# Fitting a nanobody to a helical face of YgiN

A helical surface that mixes apolar side chains with charged and polar ones poses a chemical problem: a binder must displace water from the former without leaving the latter buried and unpaired. The site studied here, on the quinol monooxygenase YgiN from Paracidovorax valerianellae, was such a surface.

Target sequence: MPLPMTMTAAHVLISFTARPEAATTFQALMAQVRHDLPAVPGCRSVRVFTQHDDPCKVTLLETWASVAAHQAHIAQVVSSGAWDALAAHLSEAPESRYLNEMAD

Starting nanobody: QVQLVESGGGLVQAGASLRLSCAASGSPEILRGGIMGWYRQAPGKQRELVAAIVLLDGIANYADSVKGRFTISRDRAKNMVYLQMNSLKPEDTAVYYCNFNRLMLVNSPGSWGQGTQVTVSS

Computed backbone of the complex, before any changes:
């Protein structure tokens, strides 16, 4: 039985580009995100990747219980000031996309 | 397992300055990875962010209403965070709370101080 769209798992790909002078610090912050994010309500998993040959680029693949759970988390990160603190390390706006997993 | 103690509140006239202090205690590993900040709550209003600082590198951000007047800073050796509040206005009257969070684990129970009252008279 299909679930309502708000109850369907959300897969999110998020790509960050750090300023060169902040790259080492940003990778340390992303390691902390990898450790902490699974404890957030609705987060099912997170994987964090650094880009081959570019230490400024970090990509996250997250799975959430729903789009609503992910959006609630983002709202808390923004309202807390944590988003702005993180974004101060970036040279450009992050790119993010919701993804659908292809069925077997 | 972070404990927070605020100090520095008081009653002042408009245009005056105050400096709030927050002492954090907990394991160094937990404290290194966190964001500390100041929130305020006026009677009948929601608690709002005032300023936050990343403990690792000291990068700070501010609510629009306090930019240019308030400065957040930290002393990593003492695990202290300060809020320098200049050019105070009656609208700044509130209970000010120190907060600690790990970047993605914001607003956790037990990561708040007890609050310190700031009152600005016209």
């Amino acid at each position: 039985m299909p679930l309502p769209m708000t109850m369907t798992a959300a897969h999110v790909l998020i790509s960050f580009t750090a300023r060169p002078e902040a790259a080492t610090t940003f990778q340390a912050l992303m390691a902390q995100v990898r450790h902490d994010l699974p404890a957030v309500p609705g987060c099912r998993s997170v994987r964090v990747f650094t880009q081959h040959d570019d230490p400024c680029k970090v990509t996250l693949l997250e799975t959430w219980a729903s789009v609503a759970a992910h959006q609630a988390h983002i709202a808390q990160v923004v309202s807390s000031g944590a988003w702005d603190a993180l974004a101060a390390h970036l040279s450009e706006a992050p790119e993010s996309r919701y993804l659908n997993e292809m069925a077997d | 397992q972070v404990q927070l103690v605020e100090s520095g509140g008081g009653l002042v006239q408009a245009g005056a300055s105050l400096r709030l202090s927050c002492a954090a205690s907990g394991s160094p590993e937990i404290l290194r990875g966190g964001i500390m900040g100041w929130y305020r709550q006026a009677p009948g209003k929601q608690r709002e962010l005032v300023a936050a600082i990343v403990l690792l590198d000291g990068i700070a951000n501010y609510a629009d209403s306090v930019k240019g007047r308030f400065t957040i800073s930290r002393d990593r050796a003492k695990n202290m965070v300060y809020l320098q509040m200049n050019s105070l206005k009656p609208e700044d009257t509130a209970v000010y709370y120190c907060n600690f969070n790990r970047l993605m684990l914001v607003n956790s129970p037990g990561s708040w101080g007890q609050g310190t009252q700031v009152t600005v008279s016209s």

Nothing was assayed; all structures and effects on binding were predicted by a model. Residues were numbered sequentially along each chain, not by an antibody scheme. Each mutant carried one replacement in the nanobody and was compared with the reference, meaning the best design up to that point.

## CDR2 and the target helices at T25 and H89

Under I59T, the predicted affinity moved sharply downward. Binder I59, in CDR2, had rested against target A88 and H89, whereas the threonine mutant could not be placed reliably. Threonine is also branched but smaller and more polar, which suggested a need for apolar bulk.

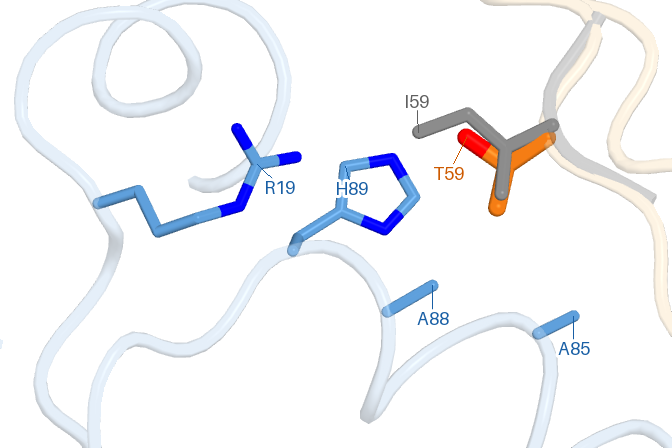
I59T laid onto the earlier pose, with the old side chain gray, the new one orange, and target R19, A85, A88 and H89 blue. Only one of the repeated predictions is pictured each time, with dashes for its possible hydrogen bonds; the discussion ignores those that don't recur across predictions.

The D57N mutant was predicted to be a far worse binder than the reference. Binder D57 had touched target T25 and hydrogen-bonded to target H89; with asparagine, no trustworthy binding geometry emerged. Since the two side chains are similar in shape, the carboxylate itself probably mattered.

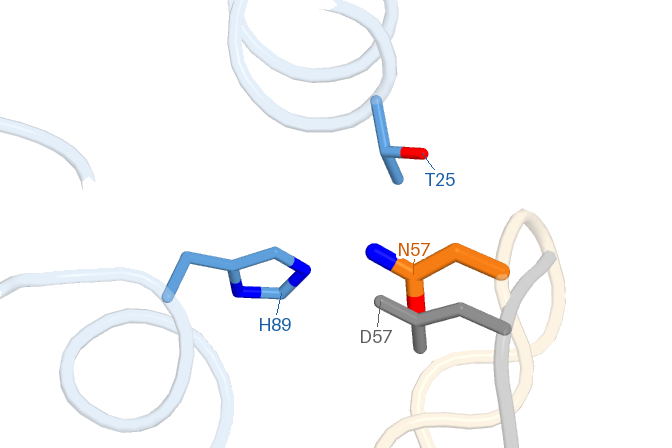
D57N beside target T25 and H89.

## The flanks of the site, near target D36 and A88

It seemed from the model that L105G was unfavorable to binding. In CDR3, L105 had lain against target D36, while glycine only grazed target V40. Lost surface contact or a looser loop could have been responsible.

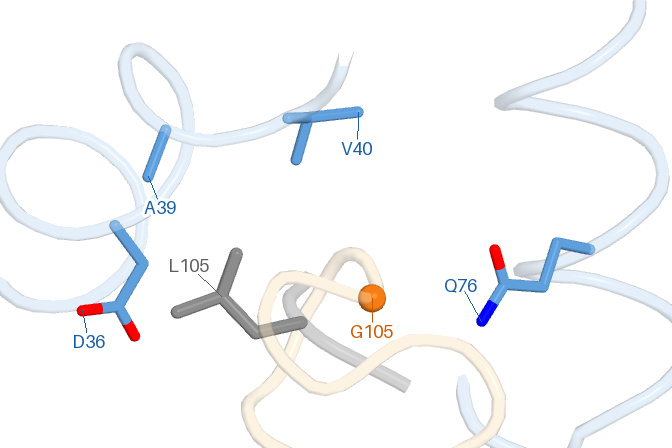
L105G with target D36, A39, V40 and Q76.

With N61F, affinity was expected to stay put. Binder N61, in CDR2, had contacted target D84. The ring extended this to target A85 and A88, and the backbone of binder G33 gained a hydrogen bond to target Q32. The added contacts brought no evident benefit, and N61 was retained.

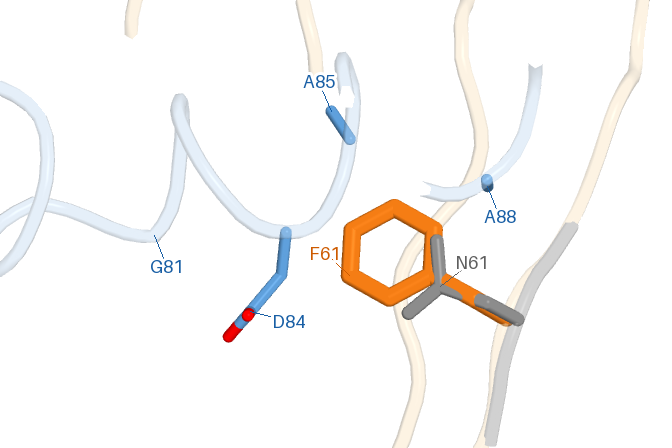
N61F near target D84, A85 and A88, with the old binder laid onto the new pose.

The prediction for I59H placed it far below the reference. Isoleucine's contacts with target A88 and H89 gave way to an uncertain complex. Histidine has ample bulk, so its polarity was the likelier difficulty, as with threonine.

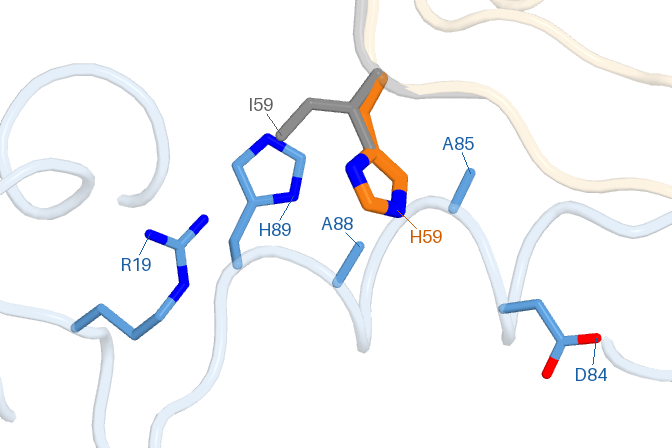
I59H laid onto the earlier pose, near target R19, D84, A85, A88 and H89.

## The pocket at target L37 and the helices around it

Under M104F, the computed affinity moved upward, and this mutant became the reference. In CDR3, M104 had sat among target V33, L37, H73 and V77. Phenylalanine kept those neighbors and also reached target W83 and L86. This largely apolar pocket plausibly favored a hydrophobic side chain with less freedom to lose on binding than methionine.

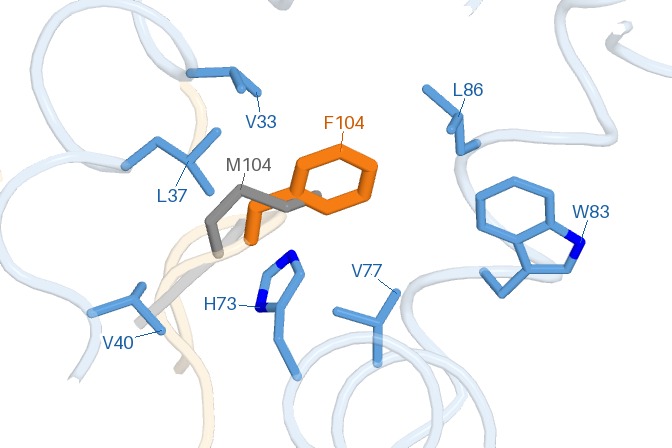
M104F among target V33, L37, H73, V77, W83 and L86.

The I59A mutant was modelled as a much poorer binder than the new reference. Alanine kept no consistent contact in place of those with target A88 and H89, and binder L56 also parted from target T25 and L29. A large side chain at position 59 apparently helped to seat other parts of CDR2.

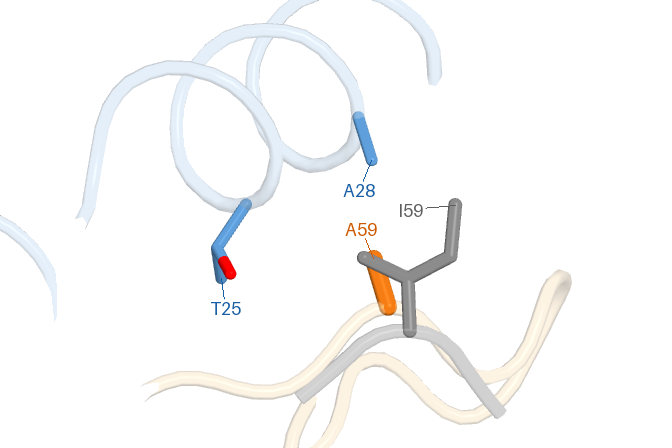
I59A with target T25 and A28, the old binder laid onto the new pose.

G33L appeared favorable to predicted binding and was carried forward with M104F. In CDR1, G33 had offered only a backbone hydrogen bond to target Q32, whereas leucine lay against target A28, L29 and Q32. Covering this stretch of helix probably helped, although other contacts changed too. Binder Y39 gained contact with target S80 and a hydrogen bond to the backbone of target G81, binder D57 bonded to target T25, and binder V54 and L56 left target L29.

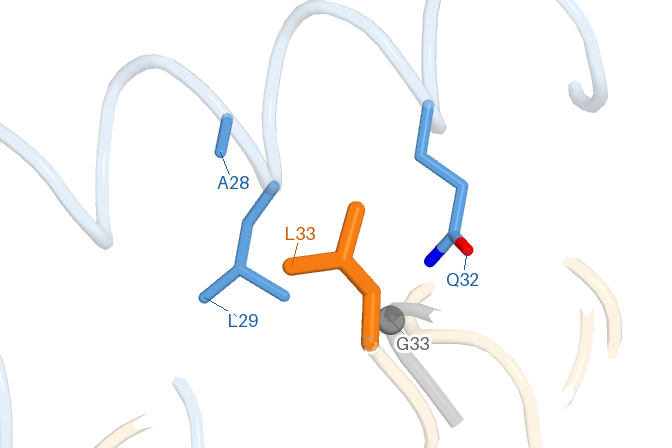
G33L beside target A28, L29 and Q32.

## The acidic residues, target D36 and D84

With L105S, affinity was expected to decrease steeply. Serine exchanged leucine's packing against target D36 for a hydrogen bond to the same residue. Such a bond competes with water and may have been worth little, though the contacts did not explain the size of the loss.

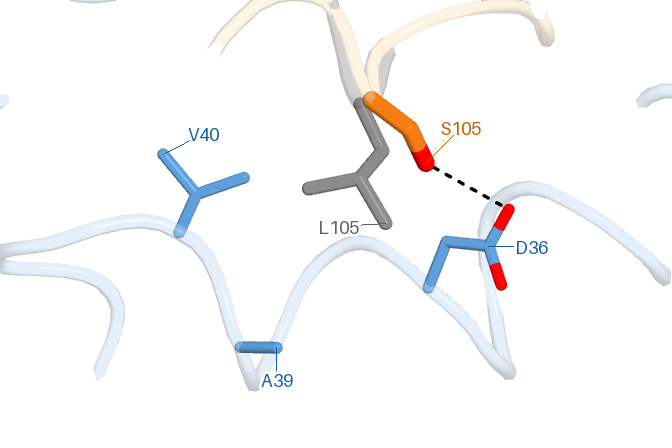
L105S with target D36, A39 and V40.

Modelling put N61H well below the reference. Histidine touched target D84 just as asparagine had, so the contacts offered no explanation. Size alone seemed an unlikely cause, because phenylalanine had been tolerated in the starting design.

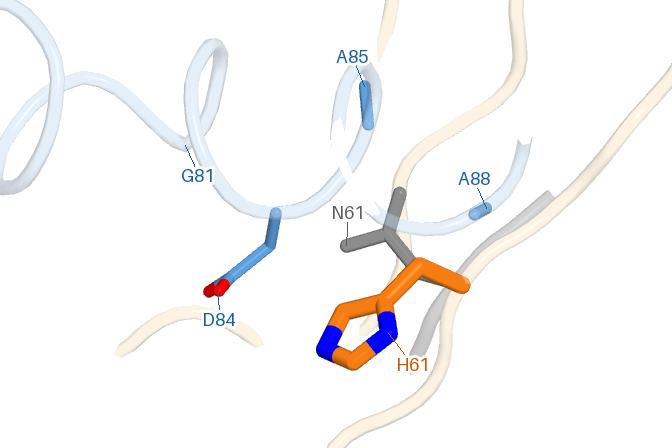
N61H near target G81, D84, A85 and A88.

Under R102N, the predicted affinity fell a long way. In CDR3, R102 had formed a salt bridge with target D36 while touching and hydrogen-bonding to target Q32; the mutant found no dependable orientation. Asparagine, short and neutral, presumably lacked both the reach and the charge for this role.

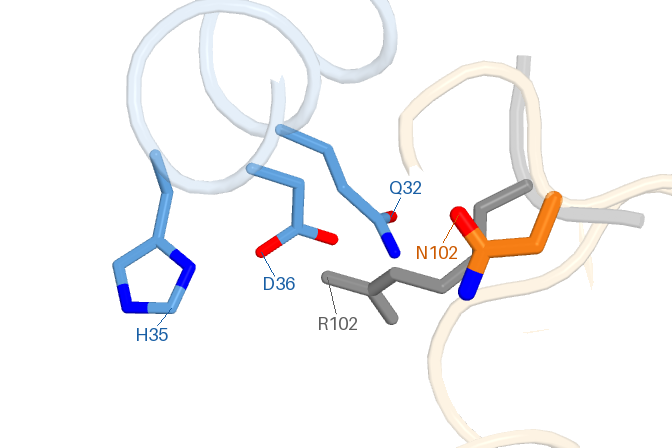
R102N with target Q32, H35 and D36.

## Hydrophobic contacts of CDR3 and CDR2

The reversion F104M gave a far weaker predicted binder than the reference. Methionine still met target V33, L37, H73 and V77 but gave up W83 and L86, and binder V106 lost target S80. The preference for phenylalanine over methionine therefore held with binder L33 in place.

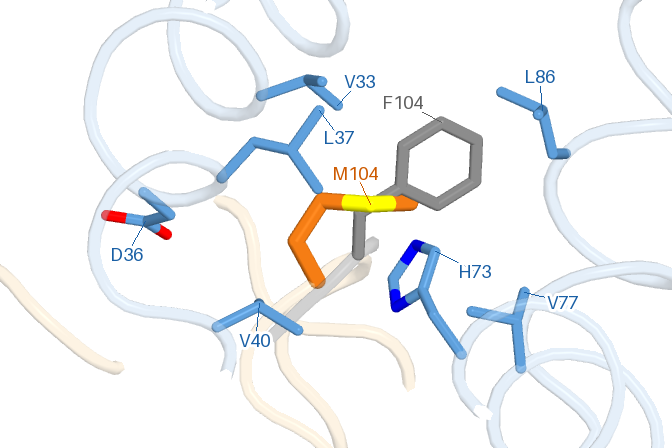
F104M among target V33, L37, H73, V77 and L86.

Placed in the reference, I59F seemed to favor binding in the model, and it was kept alongside G33L and M104F. Where isoleucine had met target A88 and H89, the ring met target E21, A22, T25 and H89, and the nanobody shifted. Binder V54 gained target T25 and L29, binder I35 exchanged target A82 for L29, and binder L33 lost target A28 and L29. Taken with threonine, histidine and alanine, this suggested that position 59 needed size and hydrophobicity together.

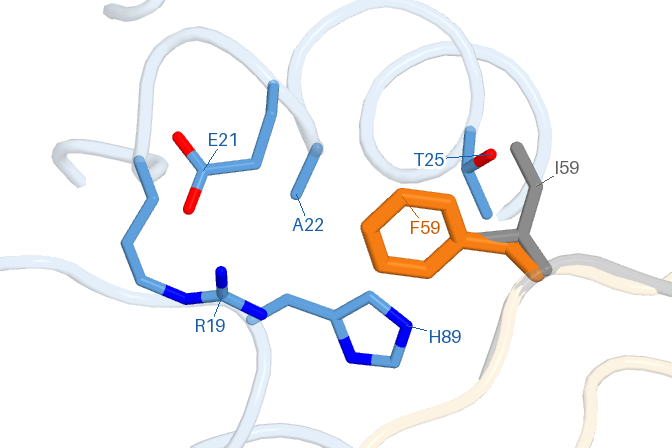
I59F with target E21, A22, T25 and H89, the old binder laid onto the new pose.

## Along the helix from target T25 to V33

With D57E, a large decrease in affinity was predicted. Binder D57 had been lying against target T25 and hydrogen-bonding to it, but the glutamate mutant had no well-defined placement. The charge was unchanged, so the extra methylene probably put the carboxylate out of position.

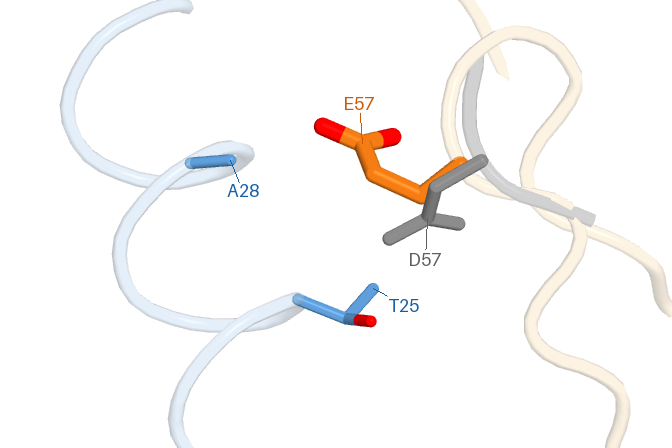
D57E laid onto the earlier pose, near target T25 and A28.

The calculation ranked L103R far beneath the reference. In CDR3, L103 had nestled among target L29, V33 and L86. Arginine found no lasting partner, and neighboring binder F104 lost target L37. This apolar patch likely could not repay the cost of stripping water from a charged group.

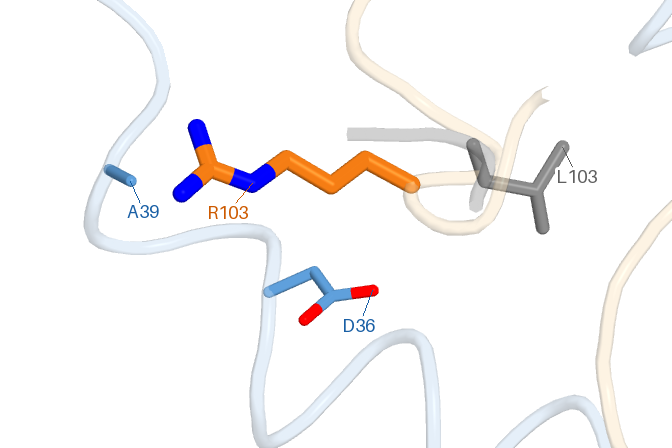
L103R with target D36 and A39, the old binder laid onto the new pose.

Under D57A, the modelled affinity dropped heavily. Alanine's side chain could not supply the hydrogen bond to target T25, and the arrangement of the complex became uncertain. Together with asparagine and glutamate, this implied that both the charge and the length of aspartate mattered.

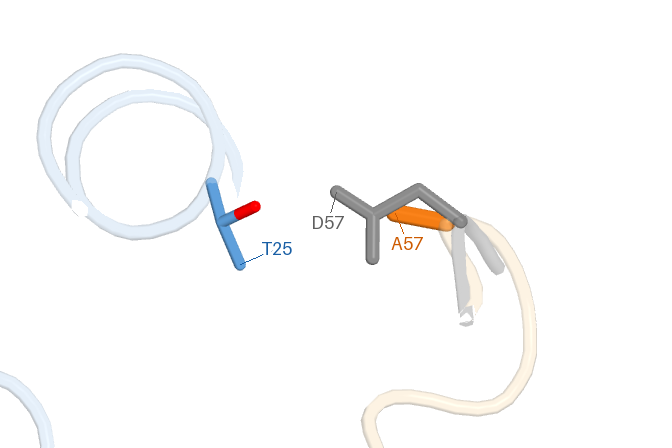
D57A laid onto the earlier pose, beside target T25.

## CDR3 at target D36 and L37

The L105R mutant was predicted to be about as good a binder as the reference and was not adopted. Arginine leaned on target D36 as leucine had, without forming a salt bridge. Binder V106 gained target A39 and P41, while binder F104 lost target L86. Simply placing a positive charge near an acid brought no apparent gain.

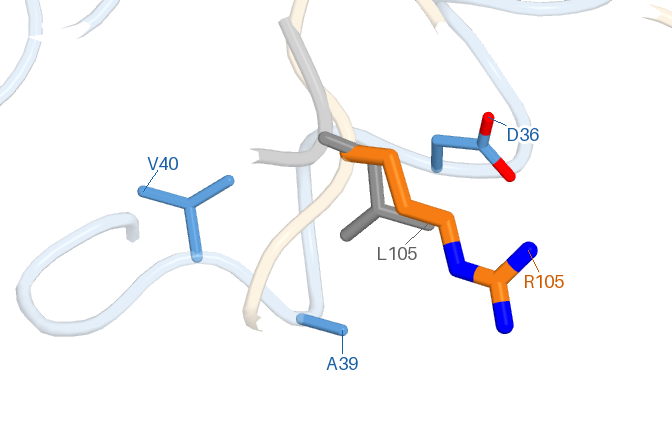
L105R with target D36, A39 and V40.

F104I seemed inconsequential for computed binding, so phenylalanine stayed. Isoleucine kept target V33 and L37, added D36, and gave up H73, V77 and L86, while the backbone of binder R102 gained a hydrogen bond to target Q32. Reach into the pocket therefore could not alone explain the earlier advantage over methionine. The new bond may have compensated, or a less flexible hydrophobic side chain may have sufficed.

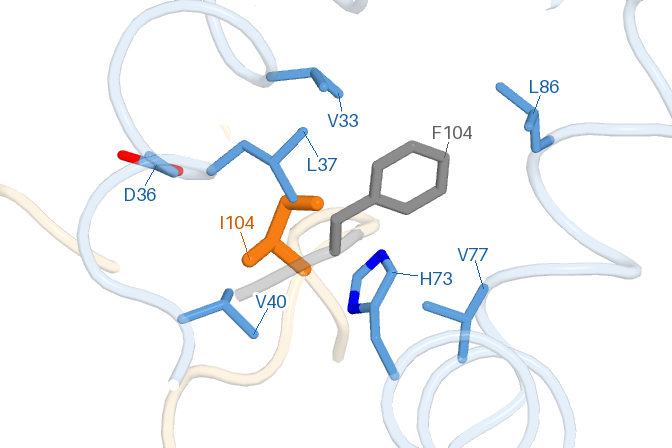
F104I with target V33, D36, L37, H73, V77 and L86.

With L105N, affinity was expected to remain about where it was, and leucine was retained. Asparagine held no persistent contact with target D36 or its neighbors; binder V106 gained target A39, and binder F104 lost target L86. Touching target D36 from position 105 thus appeared dispensable here. Glycine and serine may have been too small, but they were tried in earlier references, before the nanobody shifted, so context could also have explained the difference.

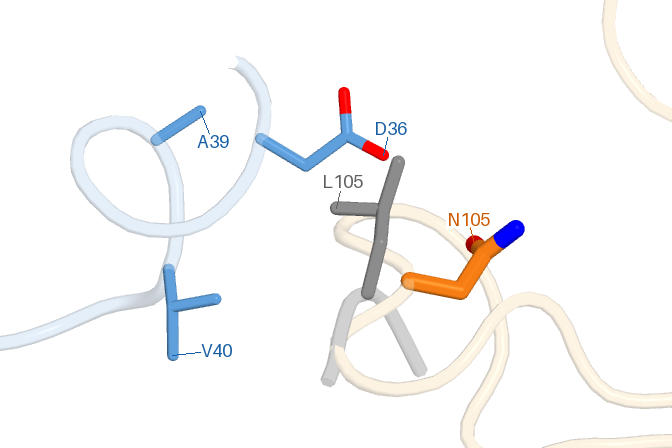
L105N with target D36, A39 and V40.

## The whole interface

The best design combined G33L+I59F+M104F. It was predicted to bind far better than the starting nanobody, and its interface was modelled with confidence.

Final nanobody: QVQLVESGGGLVQAGASLRLSCAASGSPEILRLGIMGWYRQAPGKQRELVAAIVLLDGFANYADSVKGRFTISRDRAKNMVYLQMNSLKPEDTAVYYCNFNRLFLVNSPGSWGQGTQVTVSS

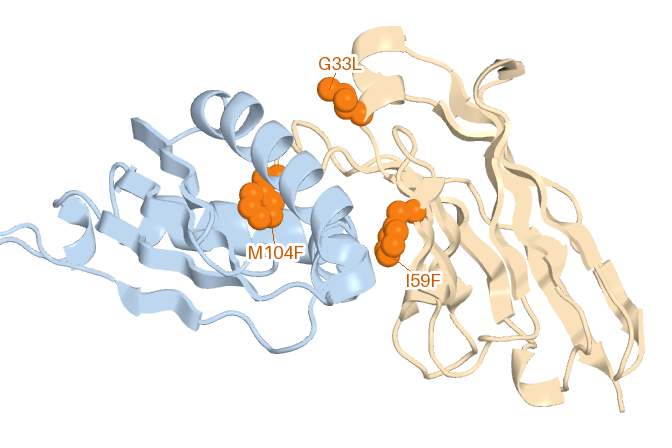
The final complex, with the target pale blue, the binder pale orange, and the side chains changed by G33L+I59F+M104F as orange spheres.

The predictions favored a hydrophobic contribution from every CDR. In the binder, leucine outdid glycine at position 33, beside target Q32, and position 59 did best with phenylalanine between target T25 and H89. Binder L103 covered the patch at target L29, V33 and L86, while position 104 preferred phenylalanine to methionine and also accepted isoleucine.

The polar contacts that the predictions favored keeping were binder D57, hydrogen-bonded to target T25, and binder R102, paired with target D36. Binder positions 61 and 105 tolerated some replacements but rewarded none of those tried.

The choices to avoid, by these predictions, were small or polar residues at binder position 59, a neutral or longer residue at 57, arginine at 103, asparagine at 102, histidine at 61, and glycine or serine at 105. An extra contact or hydrogen bond was not in itself a reliable sign of better predicted binding.